Mutational analysis of a minibinder against bacterial thymidylate kinase

The target is bacterial thymidylate kinase: MDVSDILDNYSVIALDGHDGTGKTTLSNRLAAVLSAEYVKPFTGNAGELMLLSAESGENEFAQKLAEKLICNAFSTVRNSRVVMDRSYLTVLSLLPDSNQSEWLFRPRTILCHADYESIEKRLSSRTSEELFPRDYHVKYLSLYQSLAEEFDVPVLRTDRFGEDECIEQLLVLCDELSV

The starting binder is: SKEEEKQERIDELIKQIKKLIRMLKLLRQFLREAKSGDSFMDKDELEEEIKVVSKNLARVKKELIEALNQ

Structure prediction before any mutation:
Amino acid sequence: MDVSDILDNYSVIALDGHDGTGKTTLSNRLAAVLSAEYVKPFTGNAGELMLLSAESGENEFAQKLAEKLICNAFSTVRNSRVVMDRSYLTVLSLLPDSNQSEWLFRPRTILCHADYESIEKRLSSRTSEELFPRDYHVKYLSLYQSLAEEFDVPVLRTDRFGEDECIEQLLVLCDELSV
Amino acid sequence: SKEEEKQERIDELIKQIKKLIRMLKLLRQFLREAKSGDSFMDKDELEEEIKVVSKNLARVKKELIEALNQ
């Protein structure tokens, strides 16, 4: 299955954003509420390779790898409704502007955003994860917000609301995106 | 199992690609230093090694994509 066929066969909502913004928790809860299947395409060693490849200037390979990881995540999906944990804003955040226009897989998406102070607090409680400097986090938080503005992606402030209220807002946003 | 063997091959290919990418980064840094006169390393030898590593990287990248298609 080519990545371009996924949106023809599945009803997809994606929660995108930087580490520590709460997308994984919210994606799992949203999938449960919607009776949808949860997928996380860019996880593990392959996701790390995608990031390394993009940061090392291997842009065409990083793009092709992202396509294959998305297809792989859907290869075992049995439900027609899917909640993605990371999607095209993650891919575009890694690619130069010249490559962004070639990326066509753009499901309905909501950006999860939080201020750096909230990110730092949440990530510091995850002692087993790789530590990145402040500049790395600030860079990607800003980049995701810029991409969301450019592509008219609604933003959920996960640092201003409790988890239950975030889910309520997500359900409203999902209804608005279905039109 | 067959799925375990596939995953082991994918993981090995990922490891090889990471190593080759890191090696290229280092070689390119050495070449910049040799061109600026900050190193005695031979520029022609560095350029040849970069070609060899780049060819290997292209091969292993193709192998990974093929393995992911299975």

None of the binders described here has been made or assayed, and all structures and binding effects are predictions.

The first variant changes binder isoleucine 21 to methionine and arginine 22 to tyrosine, and is predicted to be deleterious. On helix 1, Ile21 rests against target Leu52 and Ser53, whereas methionine keeps only Leu52, and Tyr22 finds no lasting partner. Binder Ile17 and Lys18 also lose packing, suggesting a disturbance along the helix.

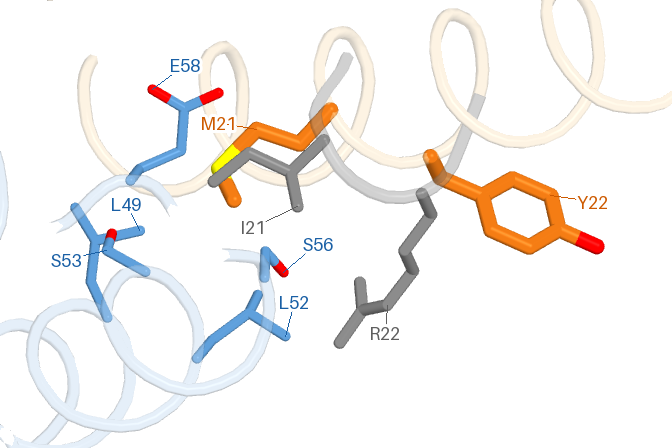
Isoleucine 21 to methionine and arginine 22 to tyrosine, with old side chains gray, new ones orange, and target residues, including Leu52 and Ser53, blue. Here and below, any dashes link polar atoms that lie close in one sampled model; only those that persist from model to model count as bonds in the text.

With the starting design still the current lead, isoleucine 14 to valine, isoleucine 21 to alanine and lysine 61 to glutamate send computed binding down. The binder adopts another pose, with all three positions disengaged. Smaller side chains may cover target Leu49 and Leu52 less well, and glutamate cannot replace the lysine's salt bridge to target Glu58.

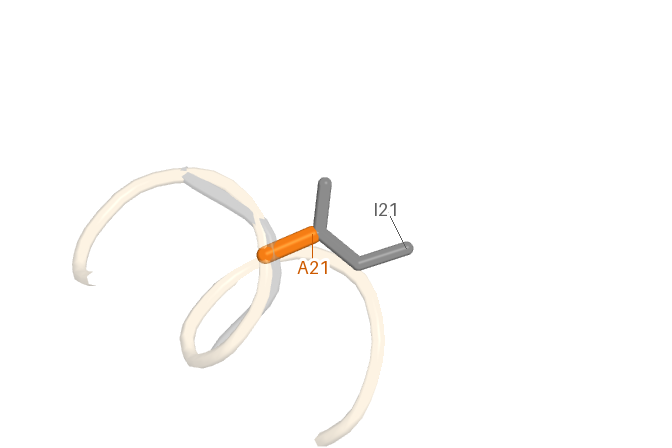
Isoleucine 21 to alanine, with the earlier binder superposed on the new pose.

Isoleucine 17 to valine with isoleucine 65 to tryptophan is computed to be unfavorable. These binder positions, one on each helix, both lose contact with target Phe61. New contacts from binder Arg22 and Leu68 apparently fail to compensate for looser packing around that ring.

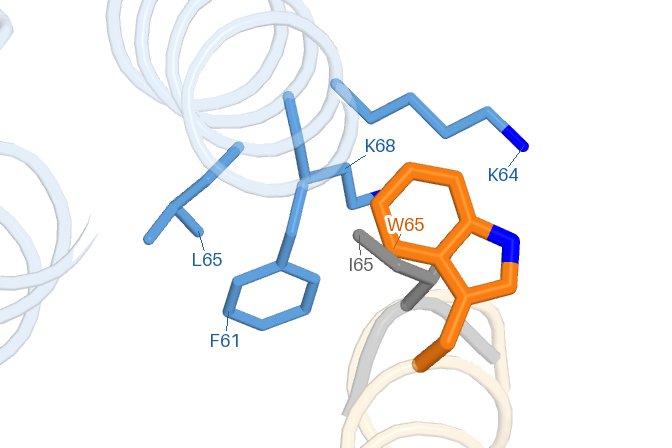
Isoleucine 65 to tryptophan beside target Phe61, Lys64 and Lys68.

On helix 2, isoleucine 65 to valine and leucine 68 to isoleucine are predicted to destabilize the complex. The original pair covers target Phe61, Lys64 and Lys68, but the variant docks differently and neither replacement holds a contact. Side-chain length and branching may therefore matter even when hydrophobicity is preserved.

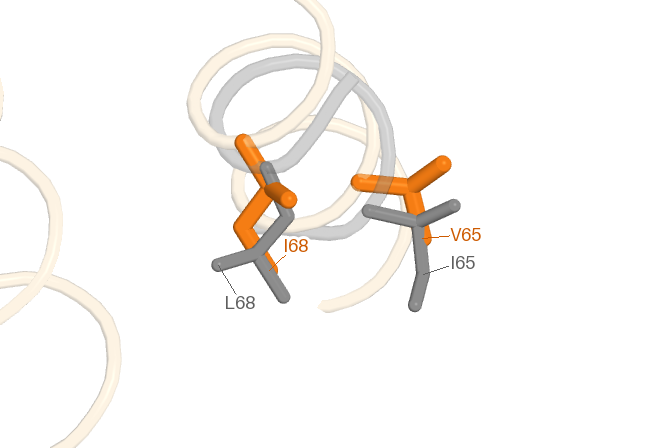
Isoleucine 65 to valine and leucine 68 to isoleucine, with the earlier binder superposed on the new pose.

Combining isoleucine 17 to leucine, lysine 18 to arginine and isoleucine 21 to leucine is predicted to diminish binding. All three keep their partners, and Arg18 adds a hydrogen bond to target Asn45. Binder Asn69 loses its packing against target Lys68, but the contacts offer no clear explanation.

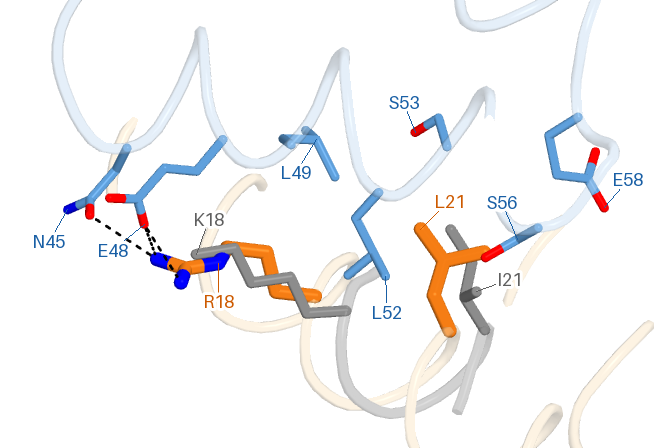
Lysine 18 to arginine and isoleucine 21 to leucine near target Asn45, Glu48 and Leu52.

With lysine 18 to threonine, arginine 22 to glutamate and leucine 68 to valine, computed binding goes down sharply. In the current lead, Lys18 pairs with target Glu48 and lies across target Leu49 and Leu52, while Leu68 meets target Lys68. The variant cannot be placed reliably, so its contacts are unknown.

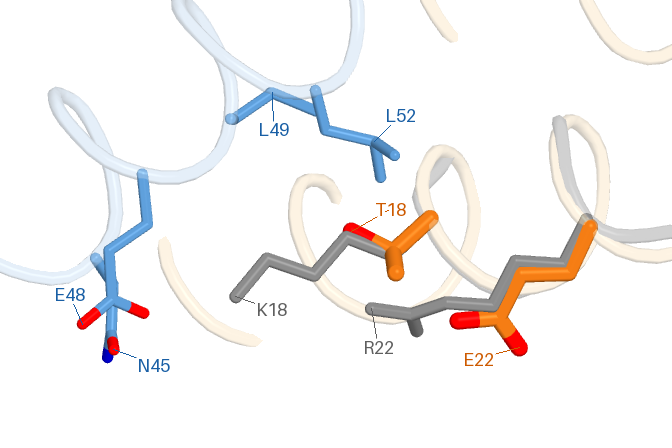
Lysine 18 to threonine and arginine 22 to glutamate, overlaid on the earlier pose near target Glu48 and Leu52.

Isoleucine 17 to tyrosine with lysine 61 to methionine is predicted to be neutral, and the current lead stands. The binder settles elsewhere, and these positions give up their contacts with target Leu49, Phe61 and Glu58. Because the pose differs, this says little about what the original interface tolerates.

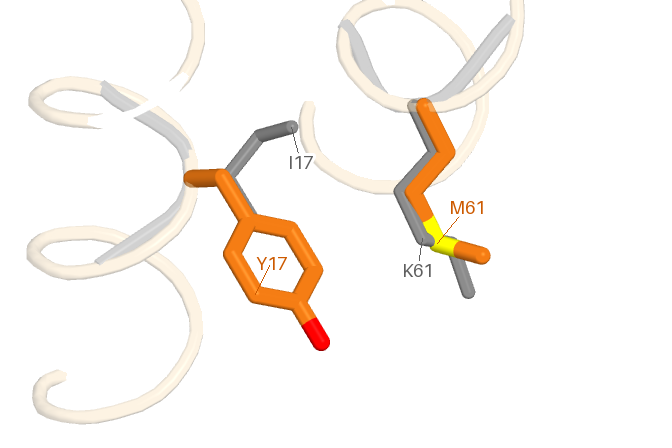
Isoleucine 17 to tyrosine and lysine 61 to methionine, with the earlier binder superposed on the new pose.

A variant carrying isoleucine 17 to leucine, leucine 64 to phenylalanine and leucine 68 to isoleucine is computed to be strongly unfavorable. Binder Phe64 presses against target Phe61 and Leu65, which the leucine only grazes, and Ile68 gains a backbone hydrogen bond to target Lys68. However, binder Ile65 loses target Phe61 and Lys68, so the new contacts may come at the expense of better ones.

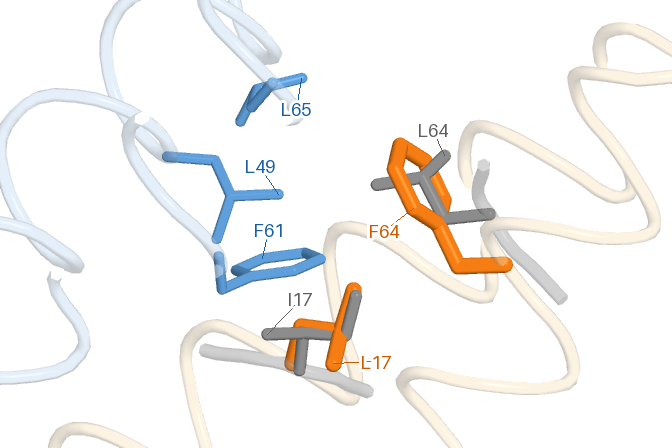
Isoleucine 17 to leucine and leucine 64 to phenylalanine beside target Leu49, Phe61 and Leu65.

Isoleucine 17 to valine, lysine 18 to histidine and leucine 64 to isoleucine are together predicted to be highly deleterious. The binder takes a different pose in which none of them engages steadily. Reduced packing around target Leu49 and Phe61 is a plausible cause, although no single mutation can be blamed.

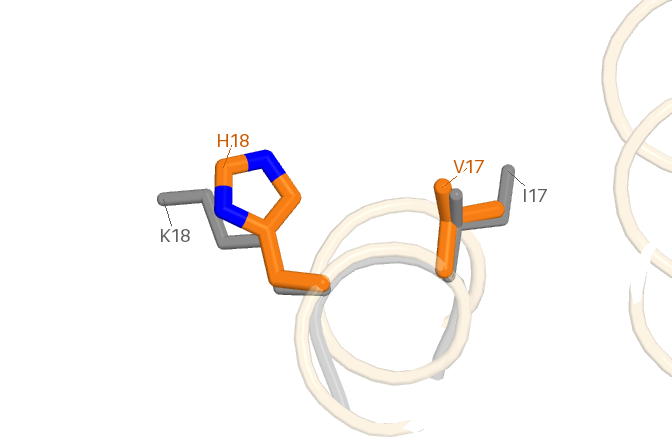
Lysine 18 to histidine and isoleucine 17 to valine, with the earlier binder superposed on the new pose.

Lysine 18 to arginine with isoleucine 21 to tyrosine leaves computed binding about level and is not retained. The pose shifts, and these positions release target Glu48, Leu49, Leu52 and Ser53. The contacts do not reveal why this costs so little.

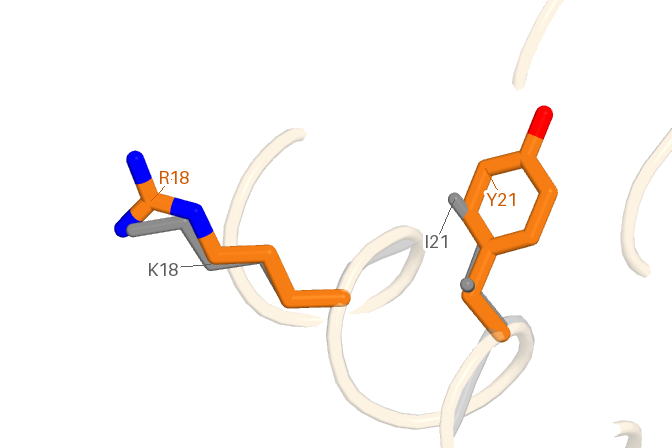
Isoleucine 21 to tyrosine and lysine 18 to arginine, with the earlier binder superposed on the new pose.

Mutating arginine 22 to serine, lysine 61 to tyrosine and asparagine 69 to glutamine is predicted to destabilize the complex greatly. Binder Tyr61 hydrogen bonds to target Ser53 but forfeits the salt bridge to Glu58, Gln69 touches target Lys68 without the former hydrogen bond, and Ser22 has no steady partner. These polar losses, along with thinner packing on helix 1, probably outweigh the gain.

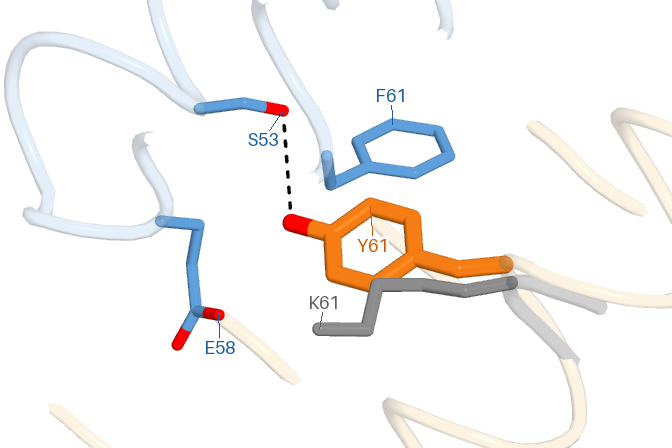
Lysine 61 to tyrosine beside target Ser53, Glu58 and Phe61.

Lysine 18 to alanine with isoleucine 65 to leucine is predicted to boost binding, and this variant becomes the current lead. Ala18 gives up the salt bridge to target Glu48 and only brushes Leu49 and Leu52, so that bridge appears dispensable. Binder Leu65 keeps target Phe61 and Lys64 while leaving Lys68. Leucine may fit better, and both new residues generally favor helices, but their contributions cannot be separated.

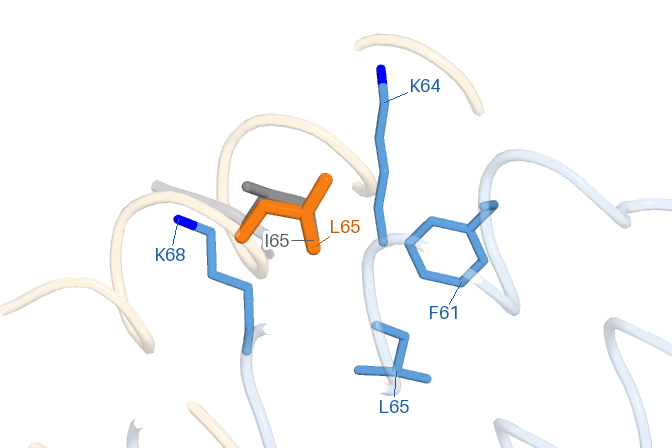
Isoleucine 65 to leucine beside target Phe61, Lys64 and Lys68.

Adding lysine 15 to alanine, lysine 25 to asparagine and asparagine 69 to serine is predicted to be beneficial, and all three pass into the current lead. Asn25 hydrogen bonds to target Ser56, which the lysine scarcely contacts. Ser69 preserves the hydrogen bond to target Lys68, and position 15 has no lasting contact in either form. The new bond is a plausible contributor, though it is not examined alone.

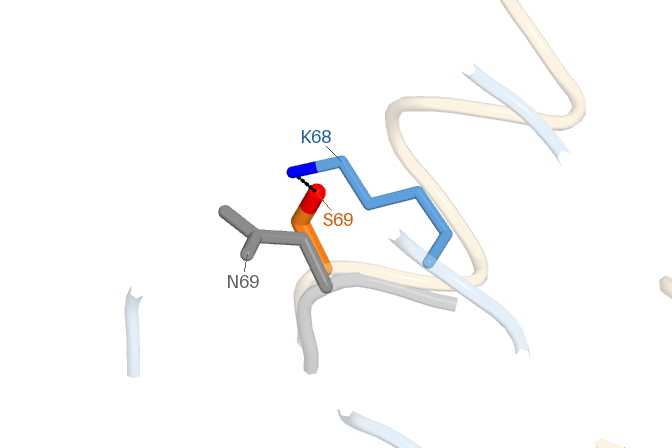
Asparagine 69 to serine beside target Lys68.

Asparagine 25 to histidine with leucine 65 to tryptophan drives computed binding far down. The tryptophan spreads over target Phe61, Lys64, Leu65 and Lys68, but the hydrogen bonds from binder positions 25 and 69 disappear. Broader hydrophobic contact seems a poor exchange for these polar anchors.

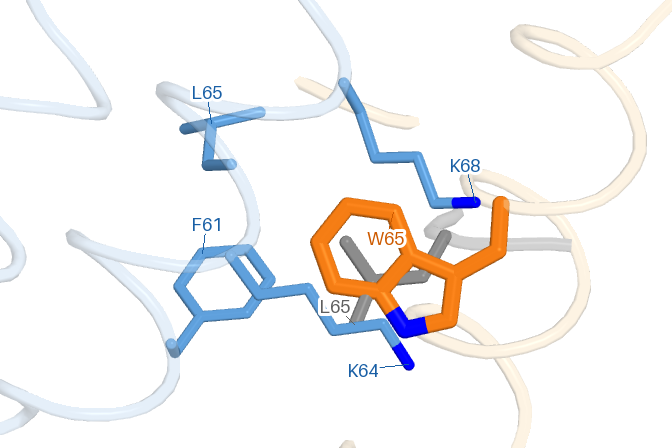
Leucine 65 to tryptophan among target Phe61, Lys64, Leu65 and Lys68.

The combination of asparagine 25 to histidine, lysine 61 to histidine and leucine 65 to phenylalanine is predicted to diminish binding severely. Binder Phe65 gains contact with target Leu65, but the histidines maintain neither the hydrogen bond to target Ser56 nor the salt bridge to Glu58. Shorter and mostly uncharged, histidine is probably a weak substitute for lysine here.

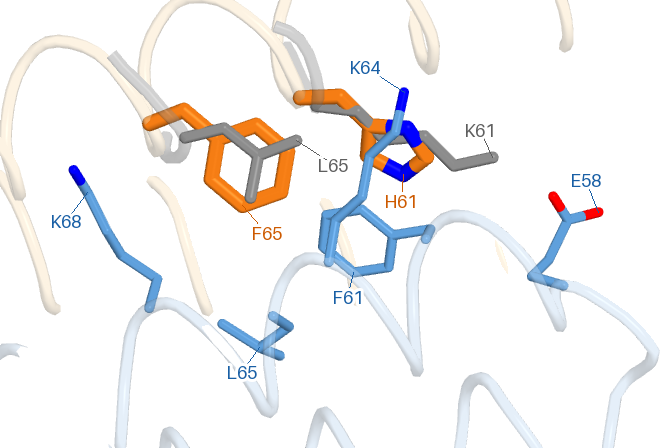
Leucine 65 to phenylalanine and lysine 61 to histidine near target Glu58, Phe61 and Leu65.

Leucine 24 to aspartate with leucine 64 to isoleucine is computed to be unfavorable. Binder Ile64 rests on target Phe61, while Asp24 replaces a glancing contact with a negative charge beside target Glu58. Repulsion may explain why the pose shifts and binder Ile21 loses the contact it makes with Glu58 in the current lead.

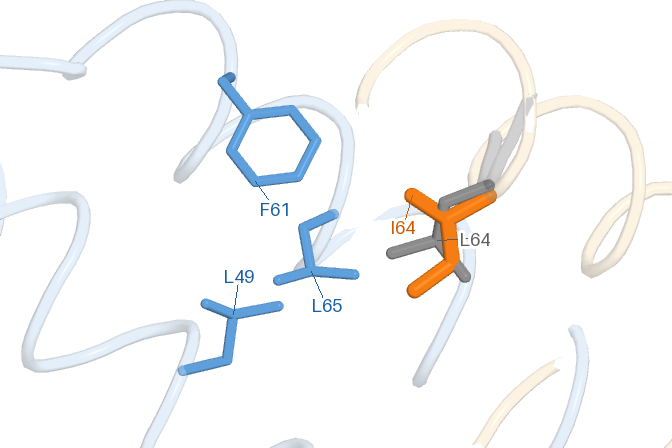
Leucine 64 to isoleucine beside target Leu49, Phe61 and Leu65.

Isoleucine 21 to leucine and arginine 22 to histidine are predicted to be neutral together, and neither is kept. Leu21 retains target Leu52 and Ser53 but not Glu58, and His22 lies against Leu52 as the arginine does. The largely conserved packing probably accounts for the similar result.

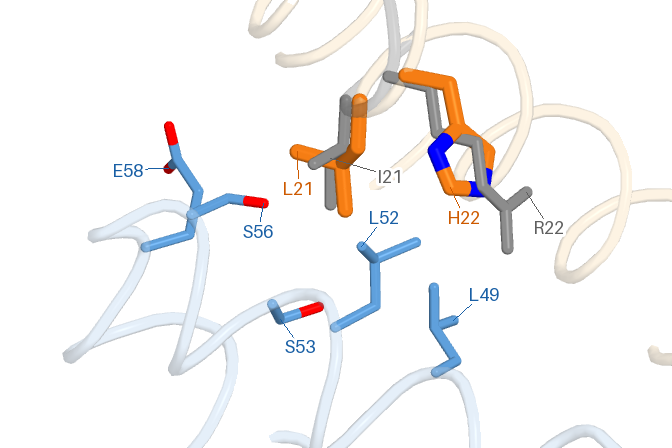
Isoleucine 21 to leucine and arginine 22 to histidine near target Leu52, Ser53 and Glu58.

The best design overall carries lysine 15 to alanine, lysine 18 to alanine, lysine 25 to asparagine, isoleucine 65 to leucine and asparagine 69 to serine. Its computed binding is far above that of the starting design, and its interface is modelled with confidence.

Its sequence is: SKEEEKQERIDELIAQIAKLIRMLNLLRQFLREAKSGDSFMDKDELEEEIKVVSKNLARVKKELLEALSQ

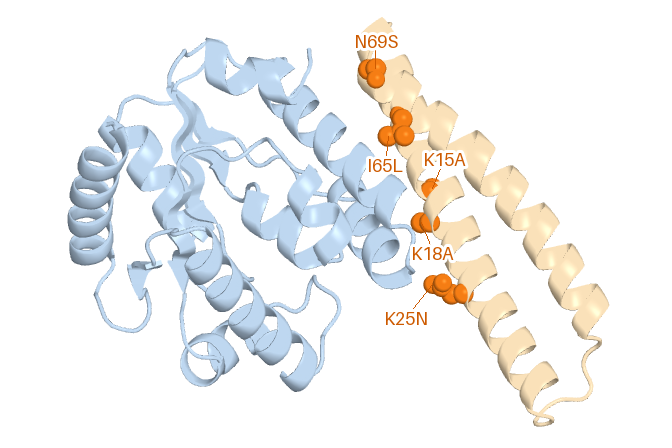
The whole final complex, with the target pale blue, the binder pale orange and the mutated side chains as orange spheres.

Against this target, the predictions favor an aliphatic surface spanning two helices. Binder Ile14 and Ile17 cover target Leu49, Ile21 and Arg22 meet target Leu52, Ile17 and Leu65 flank target Phe61, and Leu68 lies against target Lys68. Around this core they favor binder Lys61 and Arg28 as positive partners for target Glu58, and compact polar residues, Asn25 and Ser69, to hydrogen bond with target Ser56 and Lys68 respectively. Alanine suffices at binder position 18. Although every mutation is assessed in combination with others, the predictions argue against aromatic residues at binder positions 64 and 65, valine at 14, 17, 65 or 68, histidine at 25, and negative charge near target Glu58.